# Designing an antibody against a Methylocystis plasmid stabilization protein

Target, plasmid stabilization protein from Methylocystis: MIVRYARRAERDLAFILSYLAARSPAGARQVAAHLQASIEFIAENPGGGMATRNPRLFVKVVPKYPYKIFYRLHEQVVEIVHIRHSSRRPWLK

Starting antibody Fv, numbered sequentially along each chain: VH: QVQLQQSGAELARPGASVKLSCKASGYFFNLAVIQWLKQRPGQGLEWIGAISIALDDTKFTQKFKDKATLTADKSSTTAYMQLSSLASEDSAVYYCARHHLFRRYETYWGQGTTLTVSS VL: QAVVTQESALTTSPGETVTLTCRSSTGAVTTDNFANWVQEKPDHLFTGLIGGTSRRVPGVPARFSGSLIGDKAALIITGAQTEDEAIYFCALQYNGILVFGGGTKLTVL

Predicted structure:
């Protein structure tokens, strides 16, 4: 499927990578590679993410790194909506 | 739409430096990767290097590591290539080309800048 | 250093299918080489056609397609048109460095 990026998603990606690059250039490259692989996975497996309360909004957890990629499905387009750093929120309880 | 506007033709003397520009429009510049290429008549295309804006990272073909410097200005959405210690073999048409860091298959080309180095 | 090799020239006719190839000196071309195809028309007009082996750049006509055929990358023009007369370059990536082939001059008679 074709991949498109919402303006928020592009700002999130740019912020994340710029923040990491200032602290660890090698770490920023590794995170960029995992983000790329996750987006390619979404493009090839659009139903492979977890559904949210919105039936058209899905989330993919990035392997090895604390990021979630939120996306919408359209007819022939996957729209990357935003990227969040995984919450520190405990899931137990 | 993605558009790249390169600076105008340059004339320089041997030993000088020149700074070429590539202004990007119609796209989020912070995730751009700007590539630079050289074409001399009969030599085909040579890839000089690229700058990733978000990663603040550059790569060069070995031949150009000490010849070219790549920079960018996010506020003007402009990438720059400085060529130093100019010689006659630096006379060429120079291109910038751009892709999205997370969509590498879509490349868009500038119109080229002719550099003439003459004594 | 890797060398990328293309046919120096090919001739076709309007409506015919023509295949341009791109060979690597290091072995078989794979998707990791991220093959790119670029068209050069007169007066140094460069247009990206294909990236990532087979992905068309938006706005590129559907008659242009890319694939791996045997050990090579290929650009296929299905139903060539007279405006397709141009020089076609391929580029292959090696550890983040692009290497261009010498270009193929396509003549459409």
């Amino acid at each position: 499927m074709i991949v498109r990026y919402a303006r928020r998603a592009e700002r999130d990606l740019a912020f994340i990578l710029s923040y990491l690059a200032a602290r660890s250039p090698a770490g920023a490259r590794q995170v960029a590679a995992h983000l790329q692989a996750s987006i390619e996975f979404i493009a090839e497996n659009p139903g492979g993410g977890m559904a949210t309360r919105n039936p058209r909004l899905f989330v993919k957890v990035v392997p090895k790194y604390p990021y979630k990629i939120f996306y919408r499905l359209h007819e022939q387009v996957v729209e990357i909506v935003h990227i969040r750093h995984s919450s520190r929120r405990p899931w137990l309880k | 739409q993605v558009q790249l506007q390169q600076s105008g033709a340059e004339l320089a003397r041997p030993g000088a430096s020149v700074k070429l520009s590539c202004k990007a429009s119609g796209y989020f510049f912070n995730l751009a990767v700007i590539q630079w290429l050289k074409q001399r008549p009969g030599q085909g295309l040579e890839w000089i290097g690229a700058i990733s804006i978000a990663l603040d990272d550059t790569k060069f073909t070995q031949k150009f590591k000490d010849k070219a410097t790549l920079t960018a200005d996010k506020s003007s959405t402009t990438a720059y290539m400085q060529l130093s210690s100019l010689a006659s073999e630096d006379s060429a048409v120079y291109y910038c080309a751009r892709h999205h860091l997370f969509r590498r298959y879509e490349t868009y080309w500038g119109q080229g800048t002719t550099l003439t180095v003459s004594s | 250093q890797a060398v990328v090799t293309q046919e120096s020239a090919l001739t076709t006719s309007p409506g015919e299918t023509v295949t341009l190839t791109c060979r690597s000196s290091t072995g078989a071309v794979t998707t990791d080489n991220f093959a790119n195809w670029v068209q050069e028309k007169p007066d140094h007009l460069f247009t990206g056609l294909i990236g990532g082996t087979s992905r068309r750049v938006p706005g590129v006509p559907a008659r242009f397609s890319g694939s791996l055929i045997g050990d090579k990358a290929a650009l296929i023009i299905t139903g060539a048109q007279t405006e397709d007369e141009a020089i076609y370059f391929c580029a292959l990536q090696y550890n983040g460095i692009l290497v261009f082939g010498g270009g193929t001059k396509l003549t459409v008679l």

Every structure and outcome here is a computer prediction, with no experimental confirmation.

## CDR-H1 and CDR-H3

Q: In round 1, how does binding shift, if at all, with heavy N30->G?

A: Predicted binding shifts upward, making this the current lead. Both residues only graze target A14 from CDR-H1, and heavy F102 loses contact with target A32, so the contacts do not explain the gain. Glycine's backbone freedom may suit the loop.

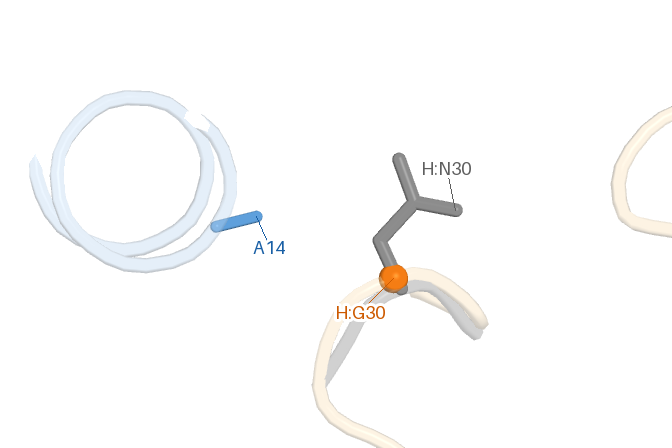
Heavy N30->G beside target A14, with the old side chain gray, the new one orange and target residues blue. In every panel, a dashed line is a polar contact in that particular model; a bond that most other predictions lack is treated as absent in the text.

Q: What does heavy H100->N/R104->K do to the interaction in round 2?

A: It tightens the modelled interaction, and both edits carry forward. In CDR-H3, H100 packs against target Y5 and hydrogen-bonds to target E10, whereas N100 only brushes E10. K104 skims target Q36, where R104 has no stable contact. Heavy L101 gains a backbone hydrogen bond to Q36, so the loop may sit better, though neither edit can be credited alone.

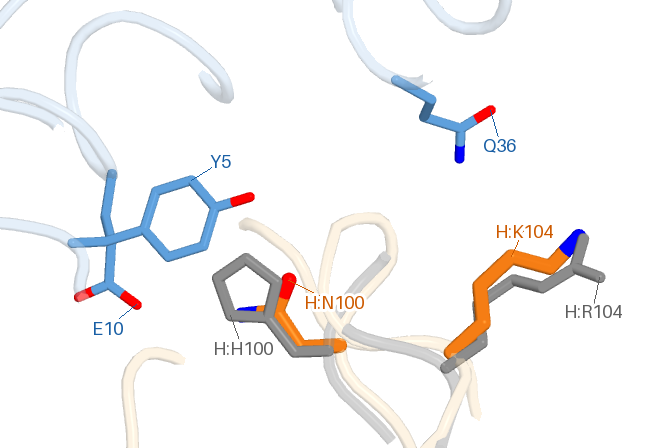
Heavy H100->N/R104->K with target Y5, E10 and Q36.

Q: Does heavy F28->R/K104->Q, in round 3, reduce affinity?

A: Yes, predicted affinity falls sharply, and the current lead stays. In CDR-H1, F28 lies against target E10, R11 and A14. R28 forms a salt bridge with E10 and a hydrogen bond to the target Y5 backbone, but leaves R11 and A14. Q104, like K104, skims target Q36. The pose moves, and heavy A54 loses its backbone hydrogen bond to target S18. The new polar contacts seem a poor trade for the ring.

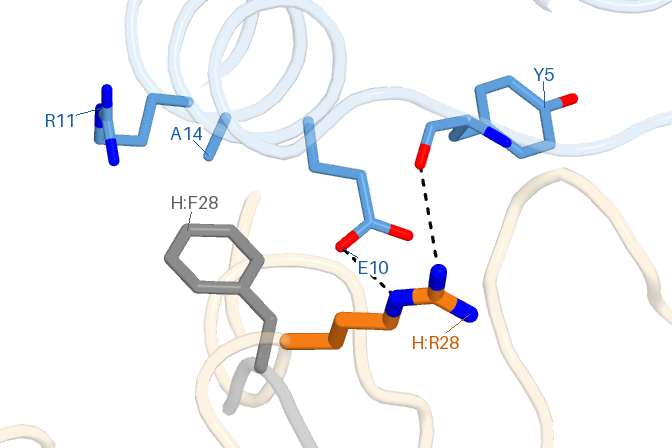
Heavy F28->R with target Y5, E10, R11 and A14.

Q: How does binding respond to heavy F28->Y/R103->P in round 4?

A: Computed binding shifts downward, so neither edit is kept. Y28 retains the ring's three partners, and P103 rests on target Y5 as R103 does. The bond from heavy A54 to target S18 disappears again, but such similar contacts leave the cause unclear.

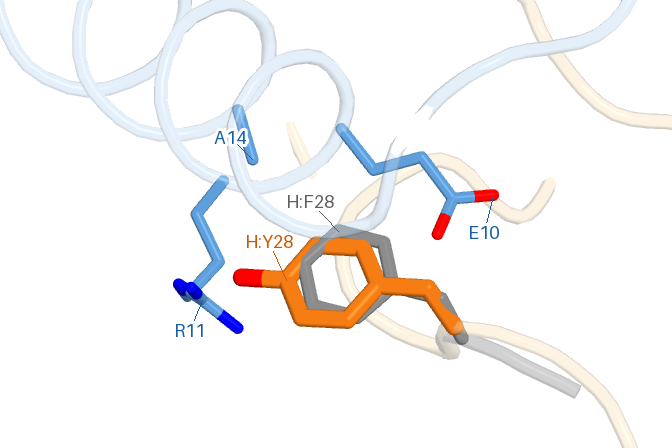
Heavy F28->Y with target E10, R11 and A14.

## Charged side chains on the heavy loops

Q: In round 5, what does heavy D57->F do to the interaction?

A: Nothing notable; the predicted interaction holds, as does the current lead. This CDR-H2 position trades a salt bridge with target R29 for packing against it, while heavy L55 gains target A32. Arginine offers both a charge and a flat surface, which may explain why either partner serves.

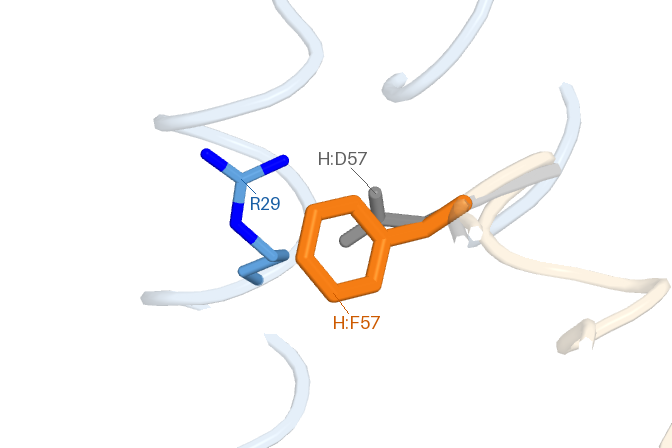
Heavy D57->F with target R29.

Q: Does round 6's heavy F28->E/L101->S reduce affinity?

A: Yes, modelled affinity decreases, and the pair is dropped. E28 touches target E10 and A14 but loses R11, and its acid may be unwelcome beside E10. S101 preserves the bond to target Q36, which needs only backbone. Heavy K74 gains a hydrogen bond to target S18 and heavy R103 a salt bridge to E10, while heavy A54 loses its S18 bond and heavy L55 leaves target L17.

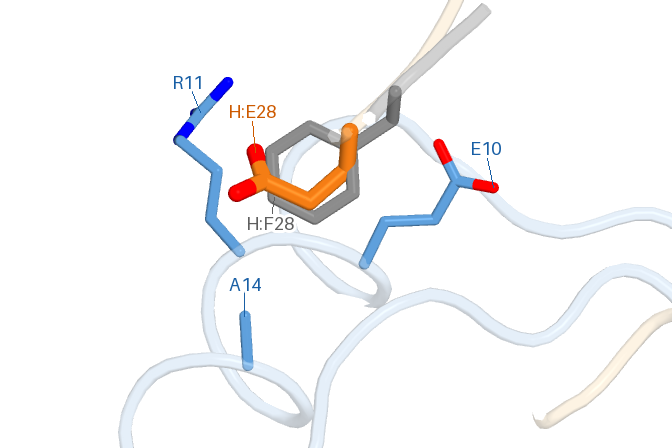
Heavy F28->E with target E10, R11 and A14.

Q: Which way, if any, does heavy R103->P/K104->P shift binding in round 7?

A: Predicted binding shifts upward, and this becomes the current lead. Where R103 leans on target Y5, P103 has a backbone hydrogen bond to it and packs against target I39 and E40. Position 104 leaves target Q36 to rest on target V3. Two prolines may stiffen CDR-H3 in a shape that fits these largely nonpolar residues. The bond from heavy A54 to target S18 is lost here too, so it appears dispensable.

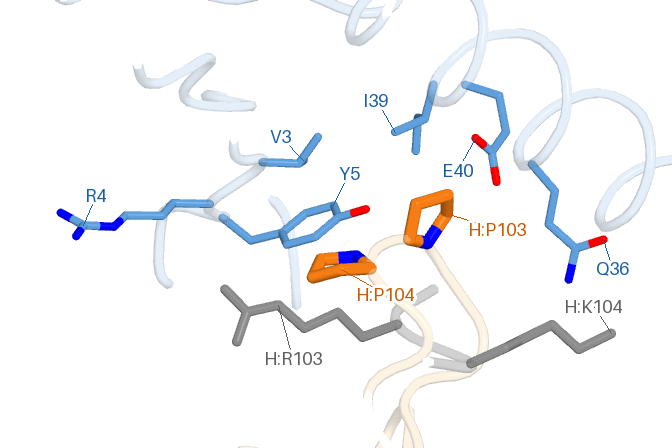
Heavy R103->P/K104->P with target V3, R4, Y5, Q36, I39 and E40.

## The light chain and the heavy loops

Q: What happens to the interaction in round 8, with heavy G30->T/light R55->L?

A: The computed interaction loosens, and the current lead stands. Heavy T30 presses on target A14, which glycine only grazes, and may crowd out heavy F28, which loses that contact. In CDR-L2, position 55 swaps faint contact with target M1 and A43 for equally faint contact with E40 and A43. Light P58 gains target I2, but heavy L55 loses target L17 and heavy P104 loses target V3. Either edit could be responsible.

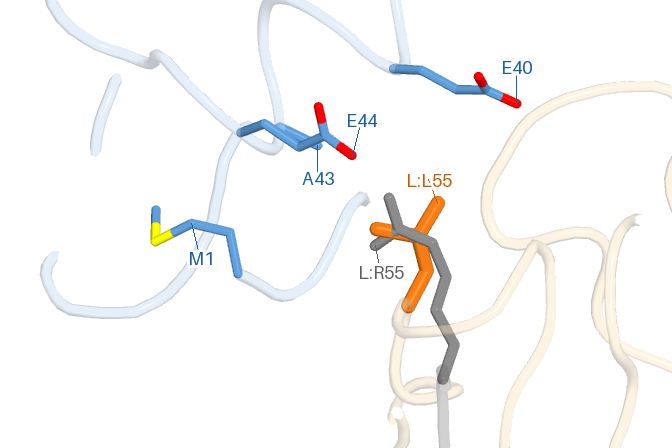
Light R55->L with target M1, E40, A43 and E44.

Q: Does heavy D57->F/P103->G reduce affinity in round 9?

A: Yes, predicted affinity drops steeply, and both are discarded. F57 again replaces the salt bridge with packing on target R29. That edit alone is neutral in round 5, so suspicion falls on flexible G103, which loses target I39 and E40 and scarcely reaches Y5. Heavy P104 also leaves target V3. Heavy F102 takes over the Y5 backbone bond and gains target A32, and light F34 meets E40, apparently without compensating.

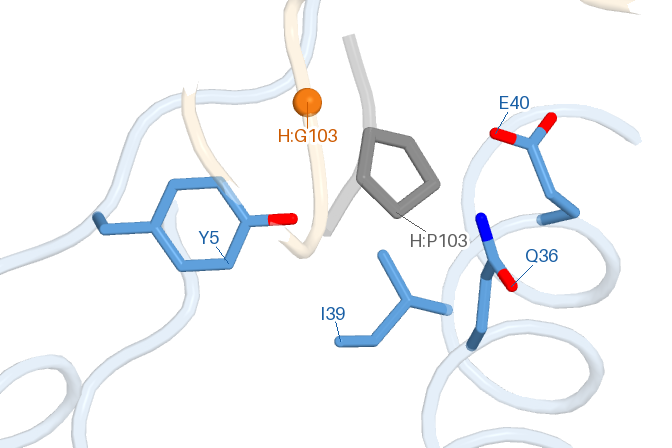
Heavy P103->G with target Y5, Q36, I39 and E40.

Q: In round 10, does binding shift with heavy N100->H?

A: Modelled binding hardly shifts, so N100 stays. It has no stable contact, while histidine restores packing on target Y5 and the hydrogen bond to target E10. Heavy D57 meanwhile loses its salt bridge to target R29, so the changes may offset each other.

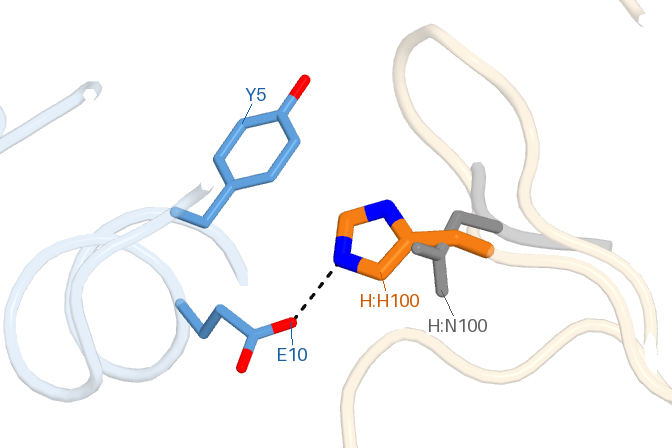
Heavy N100->H with target Y5 and E10.

Q: What does light Q93->E do to the interaction in round 11?

A: The predicted interaction holds, and the edit is not kept. Neither residue at this CDR-L3 position makes lasting contact with the target, so the added charge probably has little to act on.

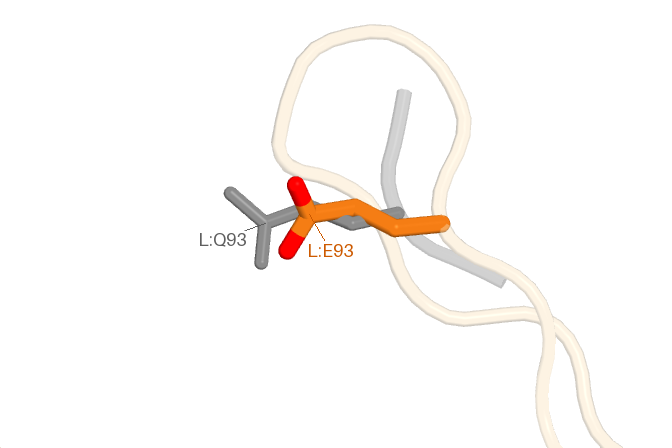
Light Q93->E, with no target residue near enough to draw.

Q: Does round 12's heavy D57->E/light R55->N reduce affinity?

A: No, computed affinity seems steady, and the current lead remains. The longer heavy E57 keeps the salt bridge to target R29 and adds packing. Light N55 gives up arginine's faint contact with target M1 and A43, and heavy P104 loses target V3. Both edited sites appear tolerant, unless their effects cancel.

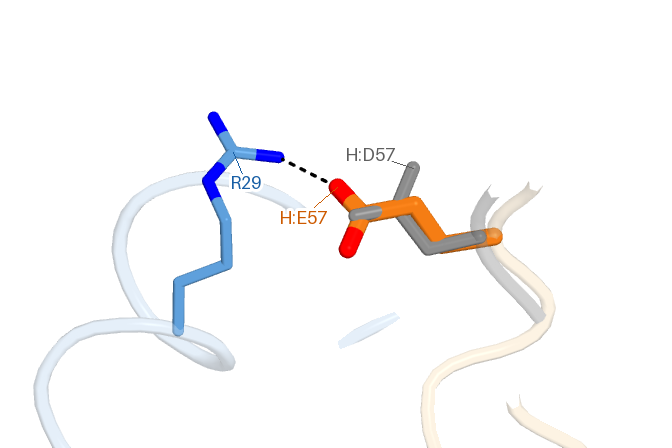
Heavy D57->E with target R29.

## CDR-H2 and the flanks of CDR-H3

Q: How does binding shift, if at all, with heavy Y105->L in round 13?

A: Predicted binding shifts downward, so Y105 stays. Tyrosine only brushes target Q36 and E40, and leucine makes no lasting contact. Yet heavy P103 also loses E40 and heavy P104 loses target V3, suggesting that tyrosine braces the loop.

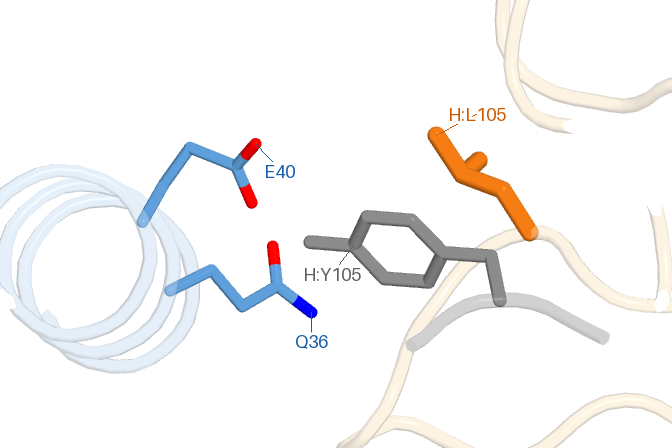
Heavy Y105->L with target Q36 and E40.

Q: In round 14, what does heavy A54->V/Y105->H do to the interaction?

A: It loosens the modelled interaction greatly, and neither edit is kept. In CDR-H2, A54 touches target L17, while V54 also reaches target A14 and S18. H105 loses tyrosine's slight contact with target Q36 and E40. Valine may crowd the helix, but round 13 suggests that losing tyrosine could contribute too.

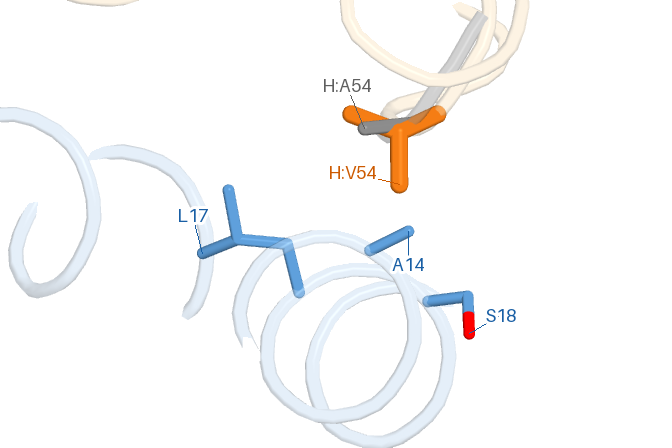
Heavy A54->V with target A14, L17 and S18.

Q: Does heavy A54->M/L101->S reduce affinity in round 15?

A: Yes, predicted affinity falls sharply, and the current lead stays. No reliable pose emerges, so the fate of A54's contact with target L17 and L101's backbone bond to target Q36 is unknown. Methionine may be too bulky, though S101 also features in round 6's decline.

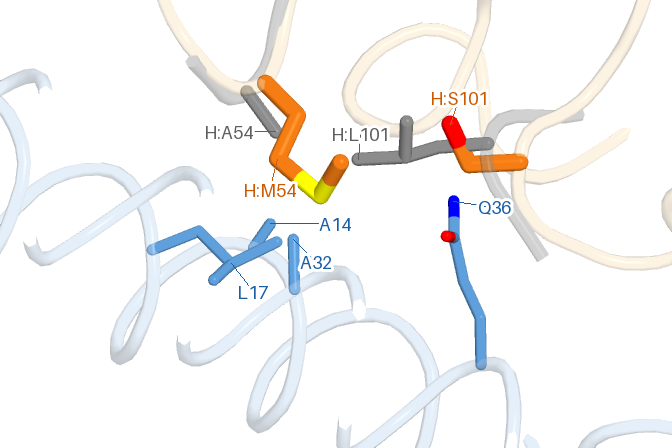
Heavy A54->M/L101->S laid onto the current lead's pose, with target A14, L17, A32 and Q36.

Q: What shift in binding, if any, follows heavy L55->V/P103->L in round 16?

A: Computed binding shifts far downward, and both edits are dropped. V55 keeps leucine's partners, target L17, A28 and R29. L103 packs on target V3 and Y5 instead of I39 and E40, its backbone bond to Y5 passes to heavy F102, and heavy P104 loses V3. Heavy D57 adds packing on R29, and heavy N100 bonds to target E10. The rearrangement resembles round 9 and points to proline's loss, though valine may contribute.

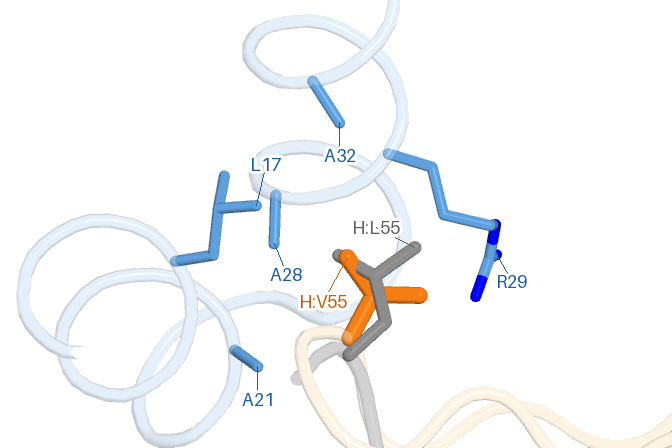
Heavy L55->V with target L17, A21, A28, R29 and A32.

## The whole interface

The best design comes from round 7 and carries heavy N30->G/H100->N/R103->P/R104->P. It is predicted to bind far better than the start, with a confidently modelled interface.

Final sequence: VH: QVQLQQSGAELARPGASVKLSCKASGYFFGLAVIQWLKQRPGQGLEWIGAISIALDDTKFTQKFKDKATLTADKSSTTAYMQLSSLASEDSAVYYCARHNLFPPYETYWGQGTTLTVSS VL: QAVVTQESALTTSPGETVTLTCRSSTGAVTTDNFANWVQEKPDHLFTGLIGGTSRRVPGVPARFSGSLIGDKAALIITGAQTEDEAIYFCALQYNGILVFGGGTKLTVL

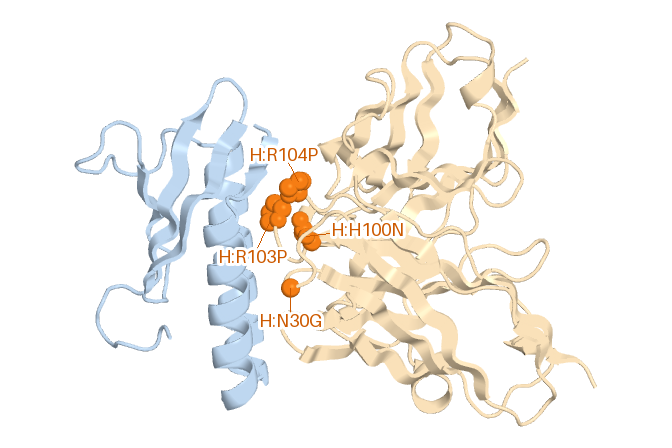
The final complex, with the target pale blue, the binder pale orange and side chains that differ from the start as orange spheres.

The predictions favor a largely nonpolar heavy-chain surface. At its center, heavy F102 lies among target Y5, L13, L17, L35, Q36 and I39, while heavy F28 and L31 cover the helix from target E10 to A14. F102 and L31 are never edited, so their importance is inferred from contacts.

In CDR-H3, the predictions favor prolines at 103 and 104, reaching target V3, Y5, I39 and E40, with Y105 in support and L101 bonding through its backbone to target Q36. Elsewhere in the heavy chain, they favor glycine at 30, a small alanine at 54 and leucine at 55, the last two against target L17. Heavy 57 accepts an acid or phenylalanine opposite target R29, heavy 100 takes asparagine or histidine, and light 93 takes glutamine or glutamate.

The predictions argue against replacing heavy F28, P103 or Y105, or enlarging heavy A54, although only the Y105 penalty is isolated by a single edit.